The target is a STAS/SEC14 domain-containing protein from Sphingomonas, and the sequence here may be just one domain of it.

Target sequence: MATALIPDESPLCASFRGAGDARDLYRIWVDGPVLQIEACGHWSLAVAKAYDRDIRRIIAACRLISPHLRVIADRSEIPSFDPGGHELLLATYNDILREGDRIALVVDSSVTKGHIRRIAGREETQAFLSLSAARTWVLAYG

The binder is a 71-residue minibinder with three helices.

Starting binder sequence: MTAEEIIEQLVRVLAYAEEHFSRPALREFRRMQREAARQAPKLTPEERLEHAERTLEVWLEVVEADRRARQ

The site centres on a target helix carrying R57, I58, A61, C62, L64 and I65, flanked by V30, P67 and the N-terminal stretch. All structures and binding outcomes here are computed rather than measured. Each trial makes mutations in the incumbent, the best binder so far, which at first is the starting design.

Trial 1. Could E to V at position 18, with L to V at position 60, cost the binder some of its grip on the target?

Result: Yes, the predicted grip loosens greatly. In the incumbent, E18 on helix 1 forms a salt bridge with the target's R57, and L60 on helix 3 rests against the target's L5. Valine has no charge to offer arginine and a shorter reach than leucine. The variant has no dependable pose, and either loss could be responsible.

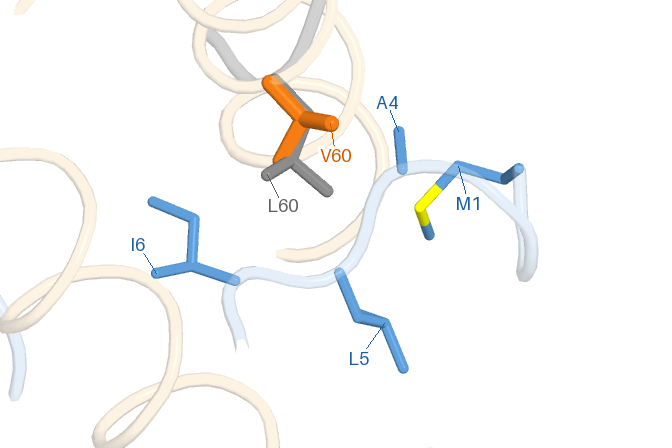
L to V at position 60, overlaid on the earlier pose near target M1, A4, L5 and I6, with the old side chain gray, the new one orange and target residues blue. These views use one predicted model apiece and draw its polar contacts as dashes; the description keeps to bonds found in a majority of the models.

Trial 2. Would R to F at position 48 leave the binder binding any differently from the incumbent?

Result: Yes, it is predicted to bind more weakly. The binder's R48, on helix 3, lies against the target's I65 and P67. Those neighbours are nonpolar, yet with phenylalanine the model cannot place the binder confidently. A rigid ring may be a poor substitute for arginine's long, flexible chain and polar tip.

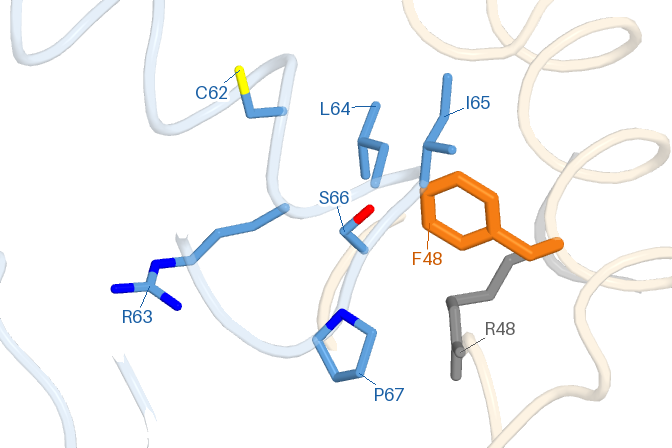
R to F at position 48, overlaid on the earlier pose beside target residues C62 to P67.

Trial 3. Does R to T at position 12, with A to G at position 37, make the binder bind better?

Result: No, predicted binding is worse. The binder's R12 contacts the target's I6, pairs with its D8 and hydrogen-bonds to its S10 backbone, while A37 on helix 2 grazes target L64. Threonine is short and uncharged, and glycine tends to destabilise helices. The new pose is uncertain, and the two effects cannot be separated.

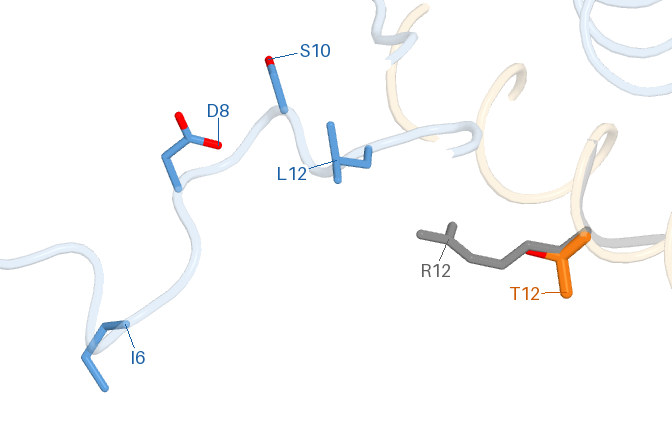
R to T at position 12, with target I6, D8, S10 and L12.

Trial 4. Could L to G at position 14 weaken the binder's hold?

Result: Yes, the modelled hold is far weaker. L14 on the binder's helix 1 leans on the target's R57, whose hydrocarbon stem is a reasonable partner for leucine. No reliable pose emerges with glycine, which removes that side chain and probably loosens the helix too.

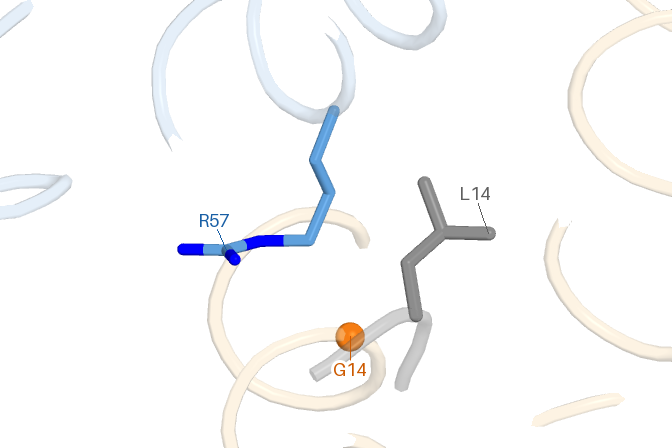
L to G at position 14, with target R57.

Trial 5. Would I to F at position 7 change how the binder binds?

Result: Yes, it is expected to bind much more weakly. The binder's I7 nestles among the target's V30, C62 and I65. Phenylalanine is also hydrophobic, but larger and flatter, and the variant finds no convincing placement. This patch probably selects for shape as well as nonpolar character.

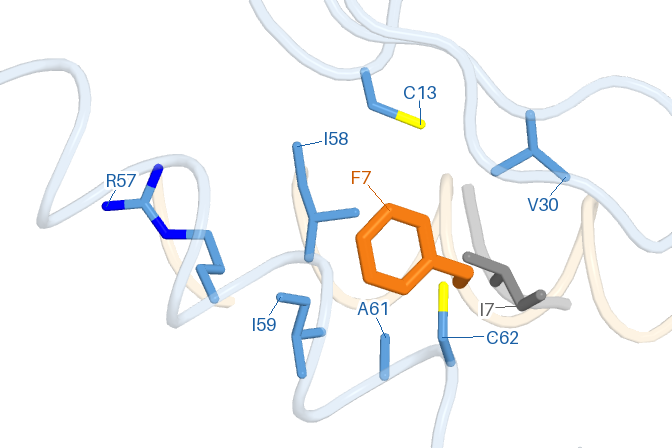
I to F at position 7, overlaid on the earlier pose near target V30, I58, A61 and C62.

Trial 6. Does L to R at position 56, with R to M at position 67, improve binding?

Result: No, computed binding falls. Both sit on the binder's helix 3, where L56 brushes the target's M1 and R67 brushes its I6 and P7. The variant's pose is unresolved, and such faint contacts explain little. A charge in place of L56 might disturb the binder's own packing, but this trial does not isolate it.

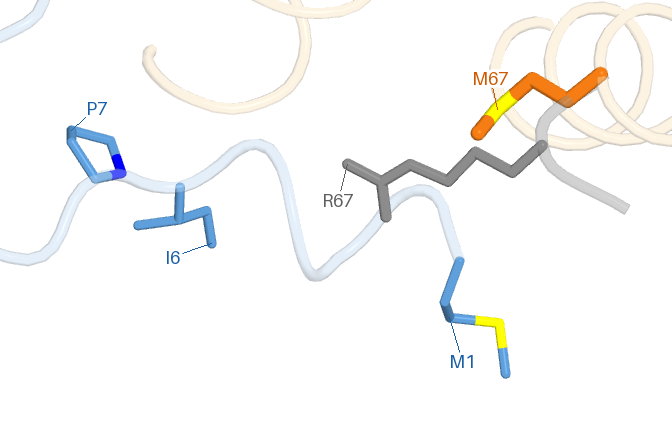
R to M at position 67, with target M1, I6 and P7.

Trial 7. Could R to S at position 48, with A to V at position 52, cost the binder some grip?

Result: Yes, the predicted grip loosens sharply. The binder's R48 and A52, a helical turn apart, both meet the target's I65, and R48 extends to target P67. Serine gives up that reach, while valine adds bulk where a methyl group already makes contact. With no trustworthy pose, both a gap and crowding remain possible explanations.

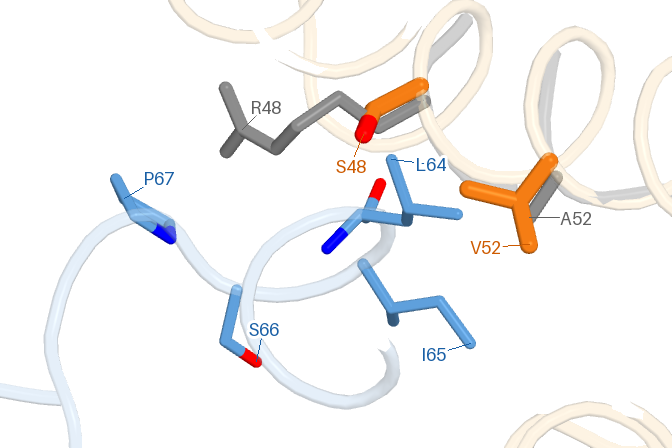
R to S at position 48 and A to V at position 52, overlaid on the earlier pose near target L64, I65, S66 and P67.

Trial 8. Would R to P at position 23, with P to S at position 41, leave the binder binding any differently?

Result: Yes, it is predicted to bind more strongly, and this variant becomes the incumbent. Neither helix 2 position has a lasting target contact before or after, and the binder's R12 even loses its salt bridge with target D8. The contacts do not explain the gain. Proline is well tolerated at the start of a helix and disruptive further along, so the pair may favor the binder's fold.

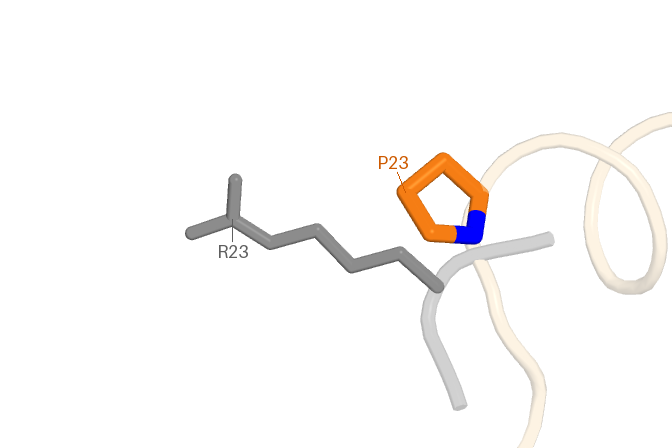
R to P at position 23, with no target residue close enough to draw.

Trial 9. Does R to L at position 67 make the binder bind better?

Result: No, modelled binding is worse. In this incumbent, R67 just reaches the target's L5, whereas leucine keeps no consistent contact. The shorter side chain may fall short of the target, though so light a touch is a thin explanation.

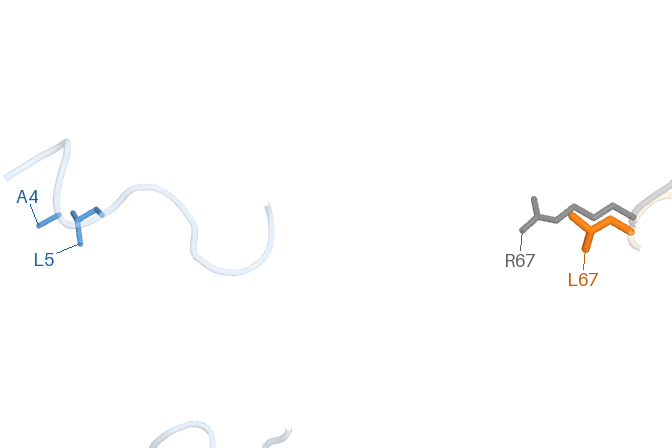
R to L at position 67, with target A4 and L5.

Trial 10. Could E to S at position 19, with R to M at position 67, loosen the binder's grip?

Result: No, the predicted grip stays about as before, and the incumbent is kept. Position 19 on helix 1 has no regular target partner with either residue. M67 trades arginine's glancing contact with target L5 for packing against target I6. Long, unbranched methionine may preserve a reach that leucine lacks, but the new contact brings no evident net gain.

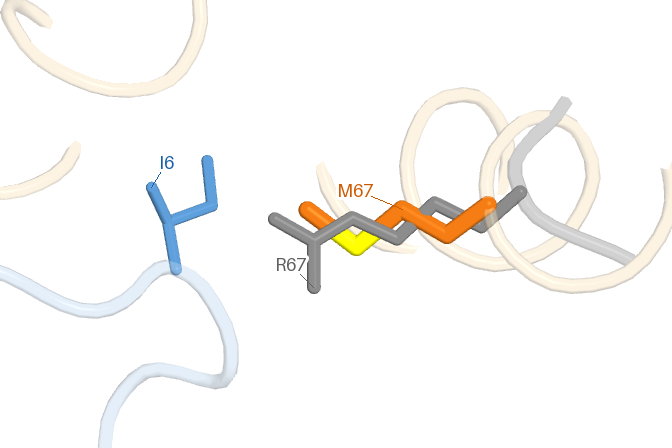
R to M at position 67 beside target I6, with the old binder overlaid on the new pose.

Trial 11. Would A to E at position 36 make any difference to binding?

Result: Yes, binding is predicted to be far weaker. A36 on the binder's helix 2 sits at the fringe of the target's L64, and with glutamate the pose becomes uncertain. A longer, charged side chain is probably hard to accommodate beside this nonpolar surface, even though the original contact is slight.

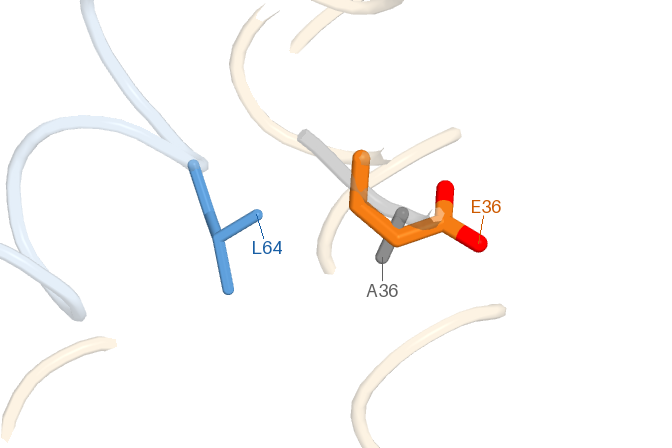
A to E at position 36, with target L64.

Trial 12. Does L to V at position 49, with H to F at position 51, strengthen binding?

Result: Yes, computed binding goes up, and both mutations join the incumbent. On helix 3, V49 skims the target's I65 just as L49 does. H51 has no persistent target contact, while F51 lightly meets target L64. A nonpolar ring suits that neighbour and may also firm up the binder's core, but neither mutation is tested alone.

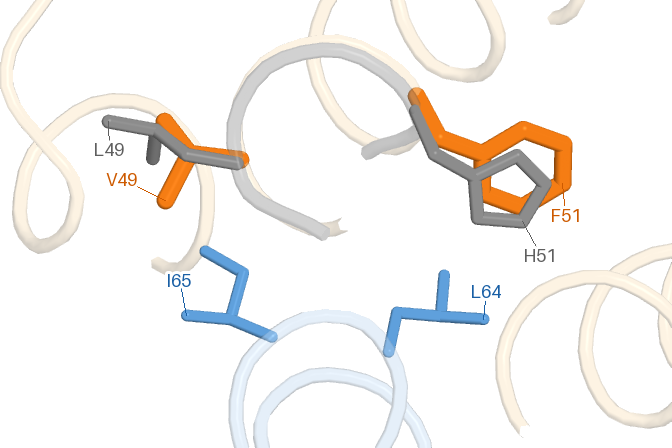
L to V at position 49 and H to F at position 51, with target L64 and I65.

Trial 13. Could E to V at position 8, with V to D at position 13, cost the binder some of its hold?

Result: Yes, the expected hold weakens. Binder position 8 grazes the target's P11 and C13 with either side chain. V13 lightly touches the target's I6, but D13 does not, and neighbouring R12 loses its packing with target I6 and D8 and its hydrogen bond to the S10 backbone. Replacing a nonpolar group with a charge may unsettle this part of helix 1, though position 8 could contribute.

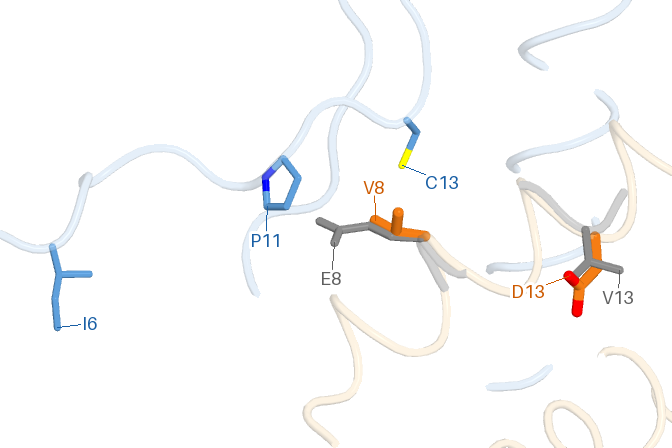
E to V at position 8 and V to D at position 13, with target I6, P11 and C13.

Trial 14. Would V to A at position 13 leave the binder binding any differently?

Result: Yes, much more weakly, by prediction. Alanine loses valine's light contact with target I6, and the binder's L60 comes away from target L5. Since aspartate also accompanies contact losses elsewhere, valine's nonpolar bulk may help position the surrounding binder residues.

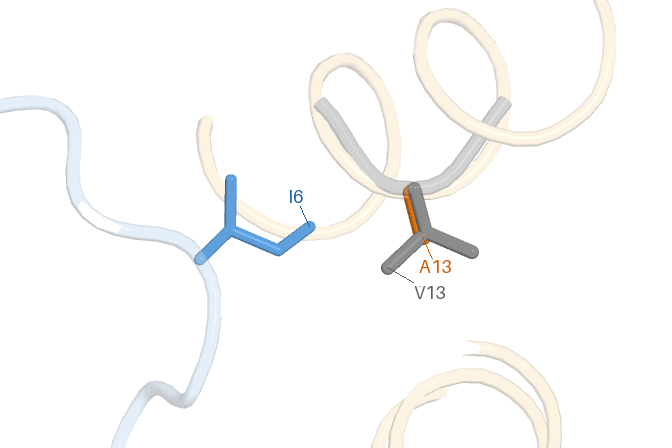
V to A at position 13, with target I6.

Trial 15. Does I to T at position 7, with R to F at position 12, make the binder bind better?

Result: No, predicted binding is far worse. The incumbent's I7 presses against target C62 and I65, and its R12 again shows the salt bridge with target D8, alongside its I6 and S10 contacts. Threonine brings a hydroxyl to a nonpolar patch, and phenylalanine cannot supply arginine's polar bonds. No clear pose remains, and either mutation may be the cause.

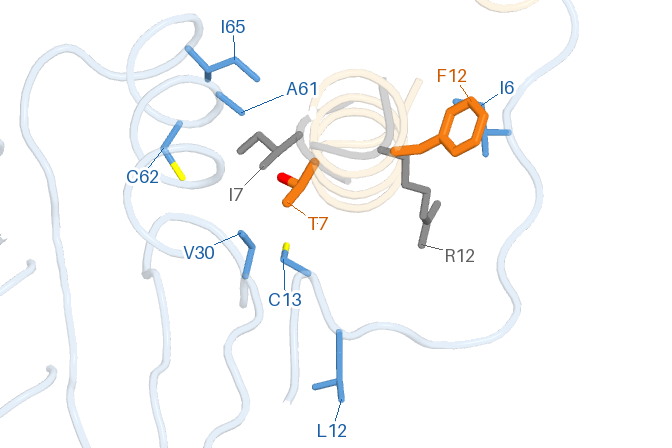
I to T at position 7 and R to F at position 12, overlaid on the earlier pose near target I6, L12, V30, C62 and I65.

Trial 16. Could V to I at position 49, with A to H at position 52, loosen the grip?

Result: Yes, the modelled grip is much looser. The binder's V49 only brushes target I65, whereas A52 sits directly against it. The variant cannot be placed reliably. Crowding at 52 is the likelier cause, since position 49 accommodates the similarly sized leucine in earlier incumbents, but no trial changes A52 alone.

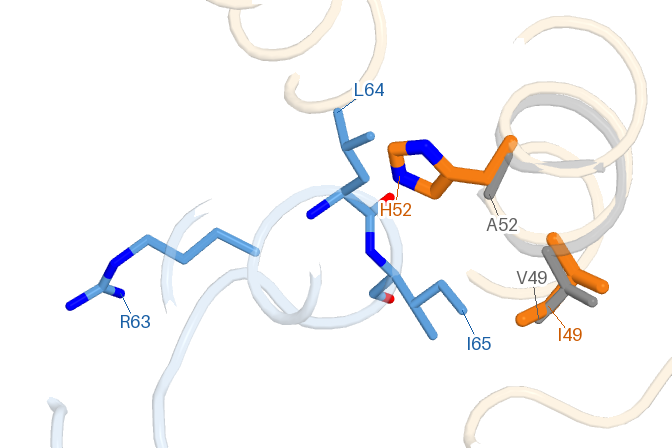
V to I at position 49 and A to H at position 52, overlaid on the earlier pose near target R63, L64 and I65.

Trial 17. Would V to S at position 11, with E to Y at position 18, alter binding?

Result: Yes, the binder is expected to bind far more weakly. Its V11 fits against the target's C13, R57 and I58, and its E18 pairs with that same arginine. Serine offers less nonpolar surface and tyrosine no negative charge, so both plausibly weaken the hold around R57. The variant's own contacts are too uncertain to read.

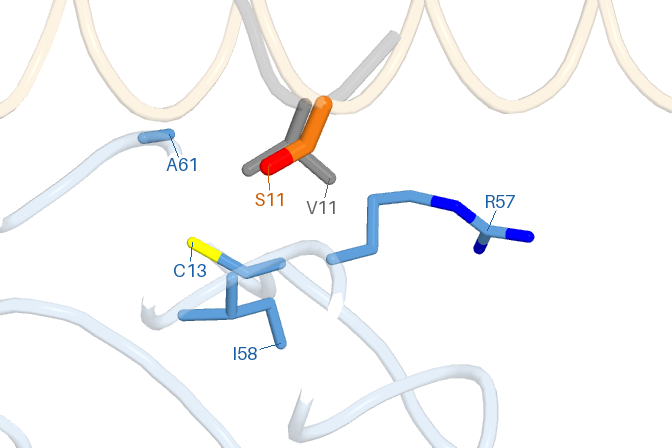
V to S at position 11, overlaid on the earlier pose near target C13, R57, I58 and A61.

Trial 18. Does I to V at position 6 improve binding?

Result: No, computed binding drops steeply. The binder's residue 6, on helix 1, rests on target I65 both before and after, so the contacts do not account for the drop. Losing a single carbon might leave a looser fit against the target or within the binder.

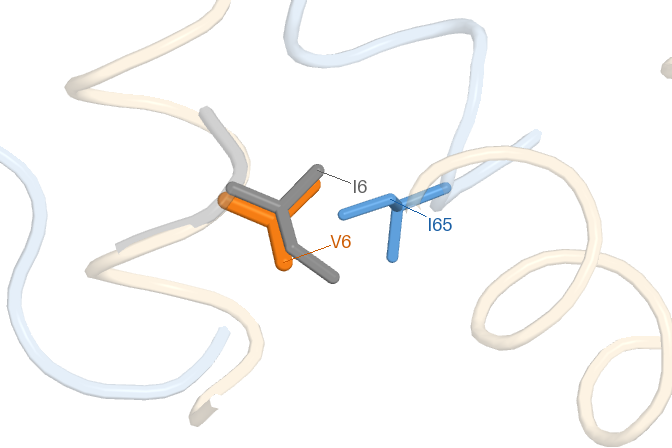
I to V at position 6, with target I65.

Trial 19. Could F to M at position 21 cost the binder some of its grip?

Result: No, the predicted grip tightens greatly, and this variant becomes the incumbent. Position 21 lies in the loop after helix 1 and has no sustained target contact with either residue. Elsewhere, the binder's E8 now packs against target P11 and its E19 gains a salt bridge with target R57, while its R12 loses contact with target I6, D8 and S10. Flexible methionine may let helix 1 settle differently against the target.

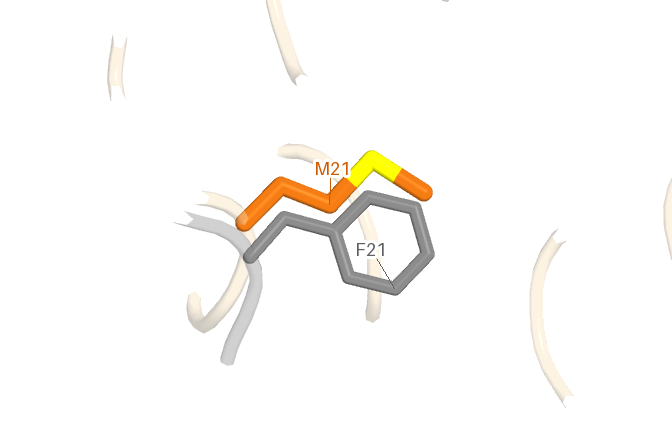
F to M at position 21, with no target residue close enough to draw.

The trial 19 design is the best overall, with a confidently modelled interface and far stronger predicted binding than the start. It carries F to M at position 21, R to P at 23, P to S at 41, L to V at 49 and H to F at 51.

Final binder sequence: MTAEEIIEQLVRVLAYAEEHMSPPALREFRRMQREAARQASKLTPEERVEFAERTLEVWLEVVEADRRARQ

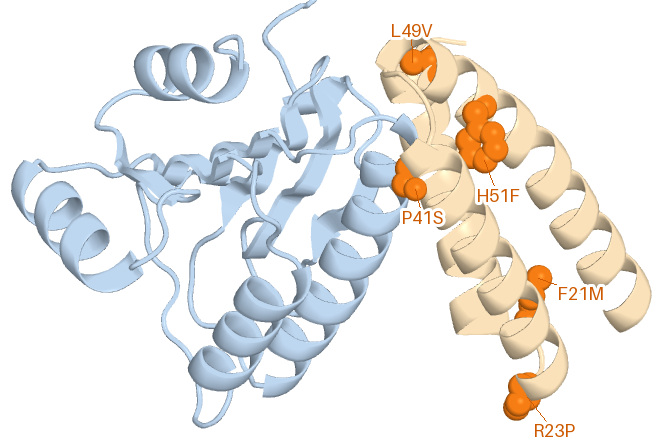
The final complex, with the target pale blue, the binder pale orange and side chains that differ from the start shown as orange spheres.

Against this target, the predictions favor a closely fitted nonpolar face on helix 1. The binder's A3, I6 and I7 cover target I65, with I7 also meeting V30 and C62. Binder L10 covers target A61 and L64, and binder V11 meets target C13, R57 and I58. Target R57 is matched by nonpolar packing from L14 and A15 and by negative charges from E18 and E19. At the edge, binder E4 hydrogen-bonds to the target's G32 backbone, despite the nearby like charge of target D31.

From the other helices, A40 and W59 lie against target L64, and a small A52 against target I65. A long, polar-tipped R48 spans target I65 and P67 and hydrogen-bonds to the target's R63 backbone. The binder's R12 contacts appear dispensable in the final design.

The single mutations argue against shrinking the binder's I6, V13 or L14, placing an aromatic ring at 7 or 48, or putting glutamate at 36 or leucine at 67. The paired mutations suggest, less firmly, keeping V11 nonpolar, E18 acidic and A52 small. The predictions favor preserving this contact face and varying the loop and supporting positions around it, where all the retained mutations lie.